# Mutating a minibinder against a bacterial CYTH domain-containing protein

Target, a bacterial CYTH domain-containing protein: MALEIERKFLVRDLSITDSLAGERLTQGYLSHDKNATVRVRTTGDTAWLTIKGKTVGATRSEFEYAIPLADAQQMLAELCGAGVIDKTRYRLPQGELCWEIDVFHGDNEGLIVAEIELPSEKTSFEKPAWLGEEVTGETRYYNSALSTKPYKSWP

Starting minibinder: GGLPLEDMSPEQLFEFAFNLAEEIDEDAKAGYITEDTFDDYIITLGYIYNESEKVFMQVKEEWIKKGAKHVVRIFDEAKEIYSQ

Predicted complex (target, then binder):
Amino acid sequence: MALEIERKFLVRDLSITDSLAGERLTQGYLSHDKNATVRVRTTGDTAWLTIKGKTVGATRSEFEYAIPLADAQQMLAELCGAGVIDKTRYRLPQGELCWEIDVFHGDNEGLIVAEIELPSEKTSFEKPAWLGEEVTGETRYYNSALSTKPYKSWP
Amino acid sequence: GGLPLEDMSPEQLFEFAFNLAEEIDEDAKAGYITEDTFDDYIITLGYIYNESEKVFMQVKEEWIKKGAKHVVRIFDEAKEIYSQ
Repeated sequence: MALEIERKFLVRDLSITDSLAGERLTQGYLSHDKNATVRVRTTGDTAWLTIKGKTVGATRSEFEYAIPLADAQQMLAELCGAGVIDKTRYRLPQGELCWEIDVFHGDNEGLIVAEIELPSEKTSFEKPAWLGEEVTGETRYYNSALSTKPYKSWP
Repeated sequence: GGLPLEDMSPEQLFEFAFNLAEEIDEDAKAGYITEDTFDDYIITLGYIYNESEKVFMQVKEEWIKKGAKHVVRIFDEAKEIYSQ
């Protein structure tokens, strides 16, 4: 797989999403068993069940299946523990680049994060006025960390 | 290649976990951690925890000594998720 390079920022001006169409993204874990990790994820009107097995060296077995959206929604509501991630993603083009702006809901209400994928570490881009502080590499802003320590629980 | 975690000696598992922590530290500083790679790091550390809590804690202690708070946080998050 090609190396992905992302820069992550807080968002200063929330109004930038007022005119954009968003896509709902949700995810939760059915199991963190020692032999298999099981995750359900929705993206708009599609849904996926992912099973990740034990690690062998640098690899692990991985199975991913499209599942009915209604089933995924029921699994997320009834079978996942605490820490379900629920956010709306907006896309905002900037030349050949594209911002992904995630507005979080539920236990992460109030958190808004913008990401931009770069073709290289040295790619320059204009920083729009609506950007706040850069948080690239601050792992507390990642989905797995937020599922454990949601934004509303931060000091 | 490589061994399943369950087949590693304590010394092999320590080296594996320590090298993983080095990779996490380097990738975090370079901006290479995506949602998918972060998830993979958490899962792998969780499996290491379940294989040997002792080795997991020994590696974490080394990274505490280094002052690498972001690495230590990931160890703690993996433990929280994968502990019974």

All structures and binding outcomes here are computed predictions rather than laboratory measurements.

## Y32K and Y47S

How do Y32K and Y47S alter the starting design's interaction with the target? The predicted interaction is enhanced. In a binder loop, Tyr32 hydrogen-bonds to target Glu121, whereas the positive Lys32 forms a salt bridge with it. In binder helix 2, the small Ser47 gives up tyrosine's hydrogen bonds to target Thr37, Lys52 and Gly53 and rests against Lys34. The new charge pair plausibly helps, though the two mutations cannot be separated. This variant becomes the baseline, the design on which further mutations are made.

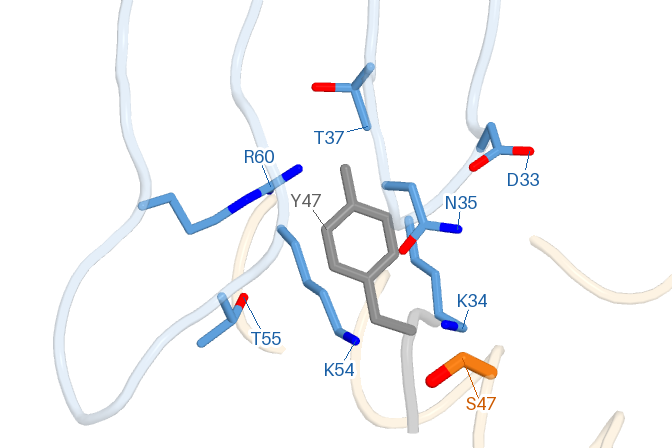
Y47S near target Lys34, Thr37 and Lys54, with the old side chain gray, the new one orange and target residues blue. Dashes in these pictures mark polar contacts in a single prediction; only those that persist from model to model count as bonds in the text.

## A30Q and I43D

What effect do A30Q and I43D have on binding? An unfavourable one: predicted binding suffers. Binder position 30, in helix 1, only grazes the target with either side chain. In helix 2, Ile43 lies against target Thr37, while Asp43 instead forms a salt bridge with target Arg60. That bridge may not repay the cost of replacing a nonpolar contact with a charge. The baseline stays.

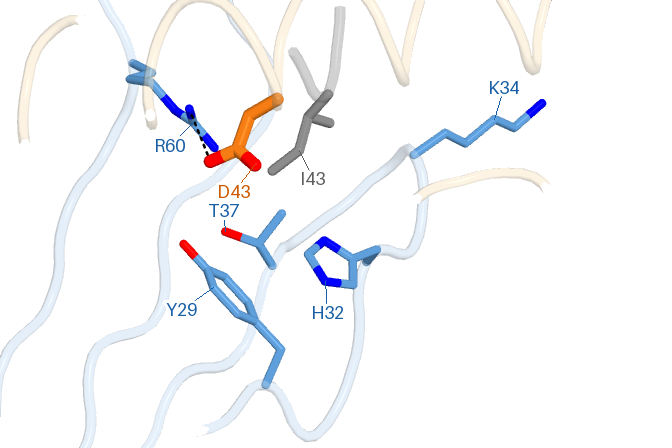
I43D beside target Thr37 and Arg60.

## I33W

Should we expect I33W to leave binding intact, or change it? It is predicted to leave it about intact. Binder loop residue Ile33 touches target Tyr142 and hydrogen-bonds to it through the backbone. The larger Trp33 also reaches target Gly137 but loses that bond, so gains and losses may cancel. Ile33 is retained.

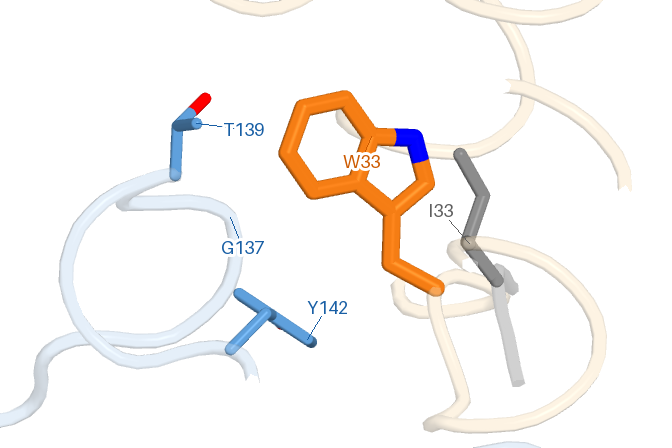
I33W with target Gly137, Thr139 and Tyr142.

## A28T and G31F

Does the variant with A28T and G31F hold the target more tightly? Seemingly not; its predicted grip loosens greatly. In the baseline, Ala28 in helix 1 and loop residue Gly31 make backbone hydrogen bonds to target Gly137 and Glu6, respectively. The variant cannot be placed reliably on the target, so contacts do not reveal which mutation is responsible. Neither is kept.

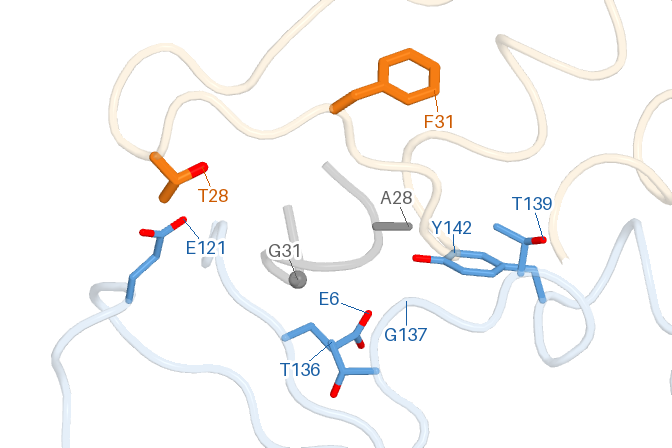
G31F and A28T laid onto the earlier design's pose, near target Glu6, Thr136 and Gly137.

## F38I and I43V

Do F38I and I43V bring stronger binding than the baseline's? No, predicted binding weakens sharply. On binder helix 2, Phe38 sits against target Thr139, Tyr142 and Ser144, and Ile43 against target Thr37. Both replacements remain hydrophobic but are smaller and may fill these spaces poorly, although there is no dependable complex to confirm this. The baseline stands.

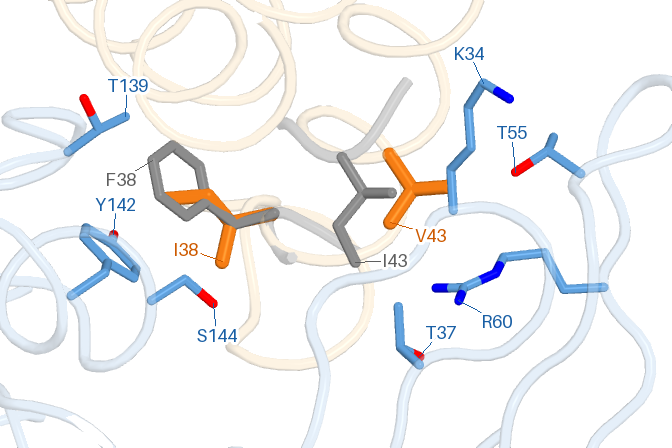
I43V and F38I with target Thr37, Thr139, Tyr142 and Ser144.

## T34M and E35Q

How do T34M and E35Q alter the interaction? The modelled interaction is diminished. Binder loop residue Met34 reaches target Glu4, Ile5 and Glu6, where threonine makes little contact. In helix 2, neutral Gln35 stays against target Tyr142 and Asn143 but loses glutamate's salt bridge to target Lys8. Losing that charge may outweigh the added contacts, and both mutations are dropped.

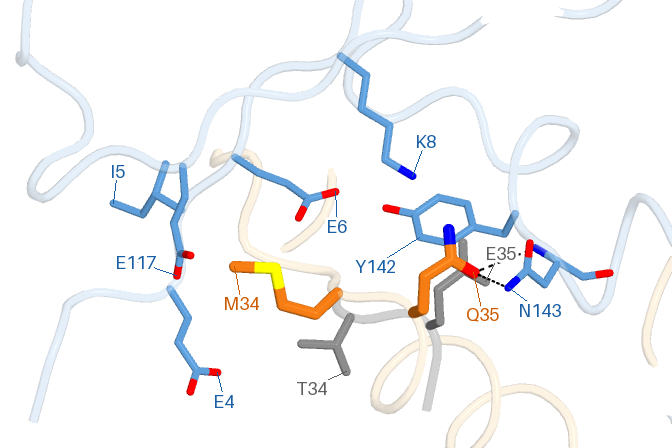
E35Q and T34M near target Glu6, Lys8, Tyr142 and Asn143.

## E6G and I81K

What is the effect of E6G and I81K? It is very unfavourable: predicted binding suffers badly. Glycine removes the side chain that bridges binder loop residue Glu6 to target Lys54. Lysine brings a charge to helix 4, where nonpolar Ile81 meets target Ser144. Either could be costly, and the variant's placement is too uncertain to tell which. The baseline is unchanged.

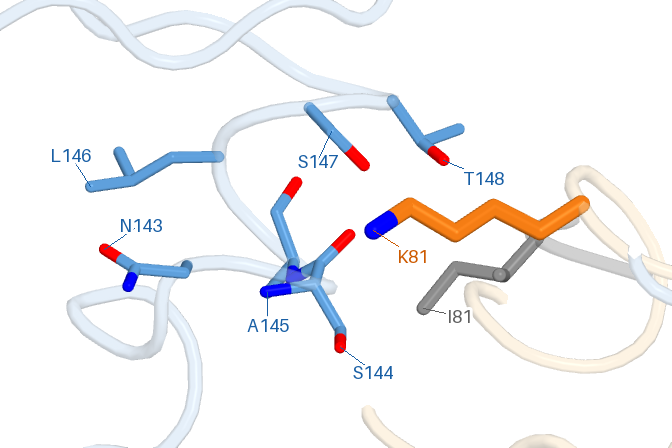
I81K laid onto the earlier design's pose, near target Ser144, Ala145 and Thr148.

## A28S and K32R

Should A28S and K32R leave binding intact, or change it? They leave predicted binding much as it is. Binder Ser28 preserves the backbone hydrogen bond to target Gly137, and binder Arg32 preserves the salt bridge to target Glu121. A small residue and a positive one appear to do the same jobs as before. Neither is carried forward.

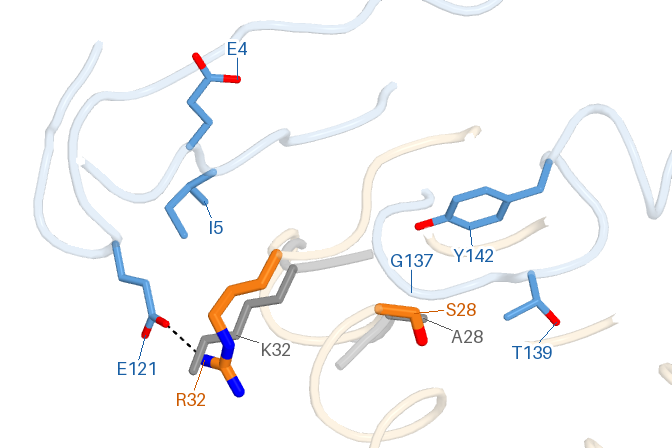
K32R and A28S with target Ile5, Glu121 and Gly137.

## K32E

Does the K32E variant hold on more tightly? Seemingly not; its predicted grip is far looser, and no reliable bound arrangement emerges. Binder Lys32 pairs with target Glu121, and target Glu4 is nearby, so a glutamate here probably meets repulsion. This fits the tolerance of tyrosine, lysine and arginine, none of them negative. Lys32 stays.

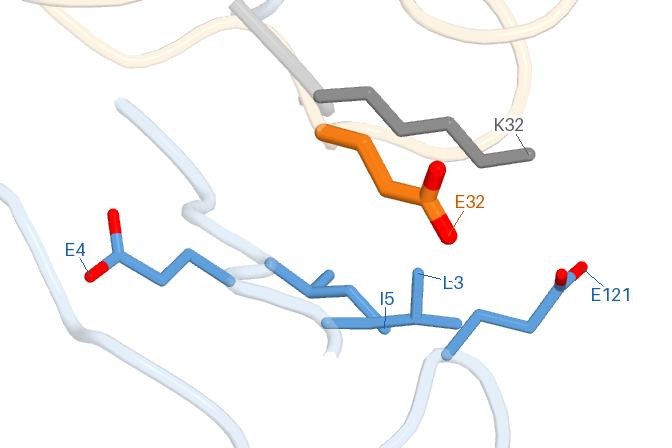
K32E near target Glu4, Ile5 and Glu121.

## K29I and D39P

Do K29I and D39P produce stronger binding than the baseline's? No, computed binding is much weaker, with no trustworthy complex. Binder Lys29, in helix 1, only skims the target, but Asp39 forms a salt bridge with target Arg39 and hydrogen bonds with target Tyr29 and Ser144. Proline cannot supply these and tends to disrupt helices, so its presence in helix 2 is the likelier cause. Both mutations are discarded.

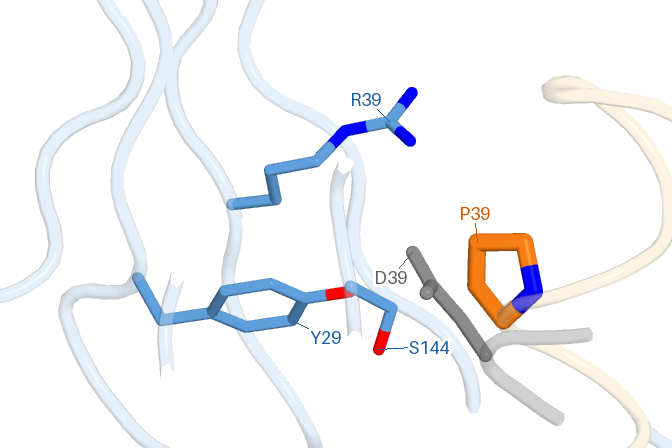
D39P with target Tyr29, Arg39 and Ser144.

## E77L

How does E77L alter the interaction? The predicted interaction is enhanced. In binder helix 4, Glu77 hydrogen-bonds to target Thr139 and touches Ala145. Leu77 loses the bond but lies against both Ala145 and Thr148 of the target, whose methyl groups probably suit a nonpolar partner. Elsewhere, binder Asp40 and Thr44 gain hydrogen bonds to target Arg60, while binder Glu35 loses its salt bridge. Leu77 joins the baseline.

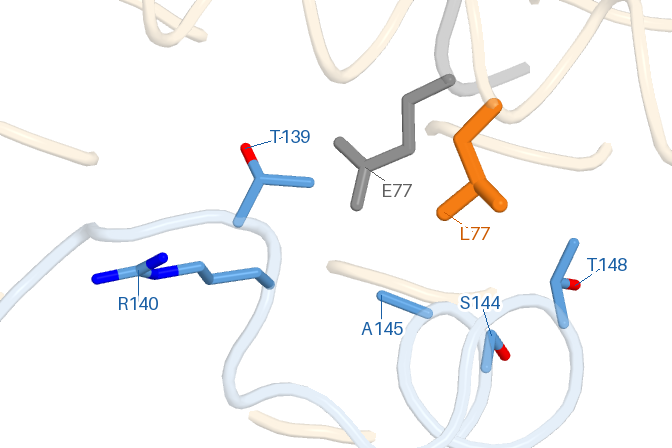
E77L beside target Thr139, Ala145 and Thr148.

## F38Q and N50Y

What effect do F38Q and N50Y have? A strongly unfavourable one on predicted binding. Both lie in binder helix 2, where Asn50 scarcely reaches target Lys34 but Phe38 covers target Thr139, Tyr142 and Ser144. The variant has no convincing placement. As with F38I, removing the ring accompanies a large loss, which suggests that it matters, though neither variant isolates it. The baseline stays.

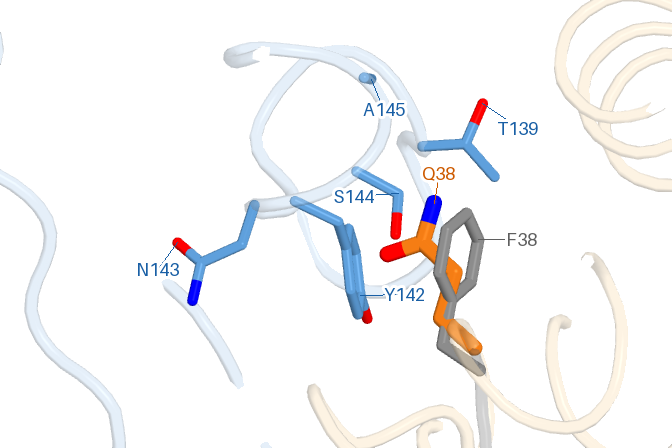
F38Q with target Thr139, Tyr142 and Ser144.

## G31R and S47Q

Should we expect G31R and S47Q to leave binding intact, or change it? They change predicted binding for the better. Binder Arg31 keeps glycine's backbone hydrogen bond to target Glu6 and adds contacts with target Ile5, Arg7 and Thr136, despite sharing Arg7's charge. Binder Gln47, like serine, hydrogen-bonds to target Thr55, but also reaches target Lys54 and the backbone of Gly53 and Thr55. Greater reach may help at either site. Meanwhile, binder Lys32 switches its salt bridge from target Glu121 to Glu4, and binder Glu35 regains its bridge to target Lys8. Both mutations enter the baseline.

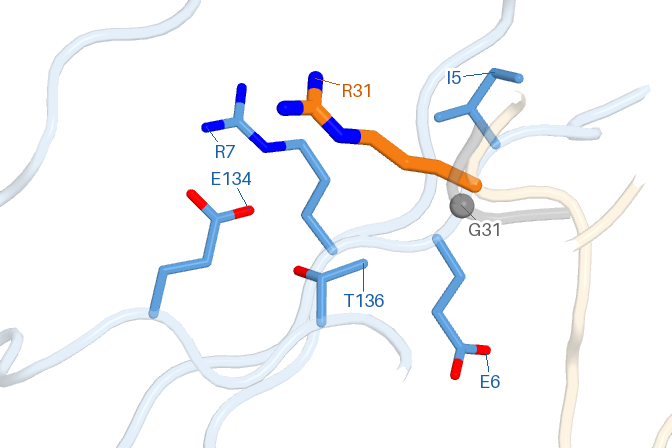
G31R near target Ile5, Glu6, Arg7 and Thr136.

## I81A

Does the I81A variant hold the target more tightly? Seemingly not; its modelled grip loosens greatly. Binder Ala81 still touches target His32, as Ile81 now does, but offers much less nonpolar surface. Farther away, binder Arg31 loses its backbone bond to target Glu6, and Lys32 its bridge to target Glu4, although helix 2 gains contacts. Isoleucine's bulk may help seat the whole binder, and it is retained.

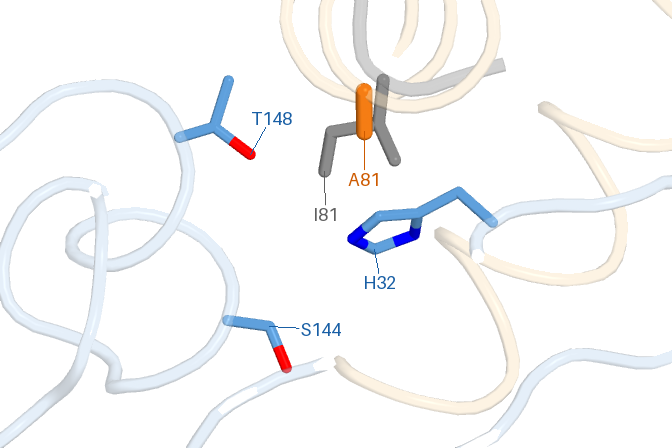
I81A with target His32, Ser144 and Thr148.

## I42V

Does I42V bring stronger binding than the baseline's? No; predicted binding roughly matches it. Either side chain at this position in binder helix 2 only brushes target Ser144, so trimming one carbon probably matters little. The baseline keeps Ile42.

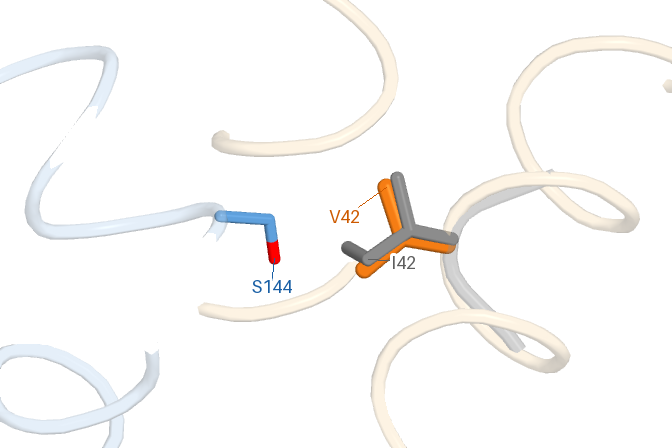
I42V near target Ser144.

## R31F and E51L

How do R31F and E51L alter the interaction? They leave the predicted interaction essentially unaltered. Binder Phe31 keeps the backbone bond to target Glu6 and the contacts with Arg7 and Thr136, while binder position 51, in helix 2, has no lasting contact either way. Phenylalanine thus fits here, suggesting that the earlier loss with G31F reflects A28T or the different baseline. Neither mutation is adopted.

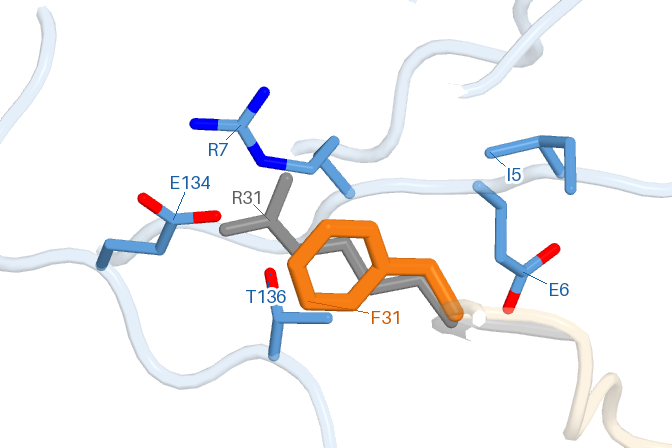
R31F with target Glu6, Arg7 and Thr136.

## H70F and Y82F

What is the effect of H70F and Y82F? It is favourable: predicted binding improves. In binder helix 4, His70 hardly meets target Thr139, whereas Phe70 rests against both Gly137 and Thr139. Binder Phe82 loses tyrosine's hydrogen bond to target Thr37 but still touches that residue and His32. Added nonpolar contact may explain the gain, though neither mutation is tested alone. Both are kept.

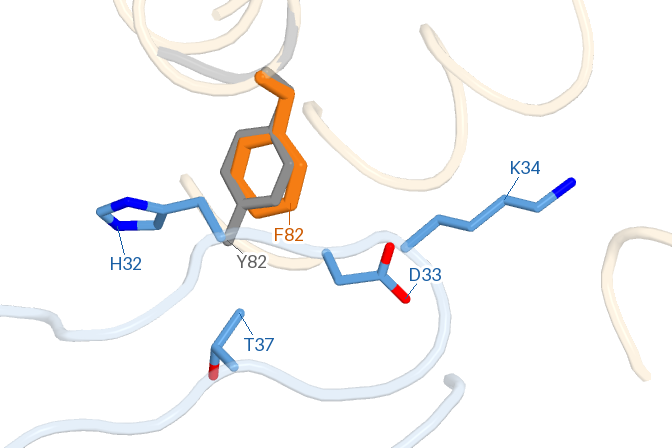
Y82F beside target His32 and Thr37.

## The best design

The best design of the series carries G31R, Y32K, Y47Q, H70F, E77L and Y82F, and its predicted binding is far better than the starting design's.

Its sequence: GGLPLEDMSPEQLFEFAFNLAEEIDEDAKARKITEDTFDDYIITLGQIYNESEKVFMQVKEEWIKKGAKFVVRIFDLAKEIFSQ

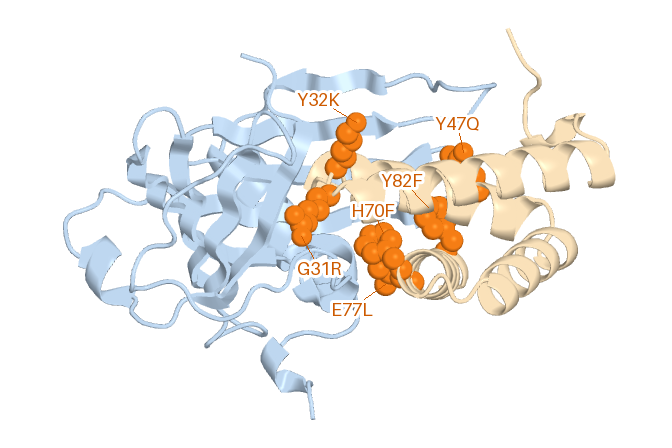
The whole final complex, with the target pale blue, the binder pale orange and side chains that differ from the start as orange spheres.

## What this target wants from a binder

In the binder loop at positions 31 to 33, the predictions favour backbone hydrogen bonds to target Glu6 and Tyr142, with a positive side chain at 32 facing target Glu4 or Glu121. Position 31 accommodates arginine or phenylalanine.

Along helix 2, the favoured designs pair acidic Glu35, Asp39 and Asp40 with the target's basic Lys8, Arg39, Lys52 and Arg60. They also keep aromatic Phe38 against target Tyr142, hydrophobic Ile43 against target Thr37, and a long polar Gln47 that reaches the target backbone. On helix 4, the predictions favour sizeable nonpolar side chains: Phe70, Leu77, Ile81 and Phe82.

The clearest things to avoid, each tested alone, are a negative charge at binder position 32 and shrinking Ile81 to alanine. Paired mutations also argue, less directly, against replacing Phe38 or Ile43, neutralising Glu35, or putting proline at 39.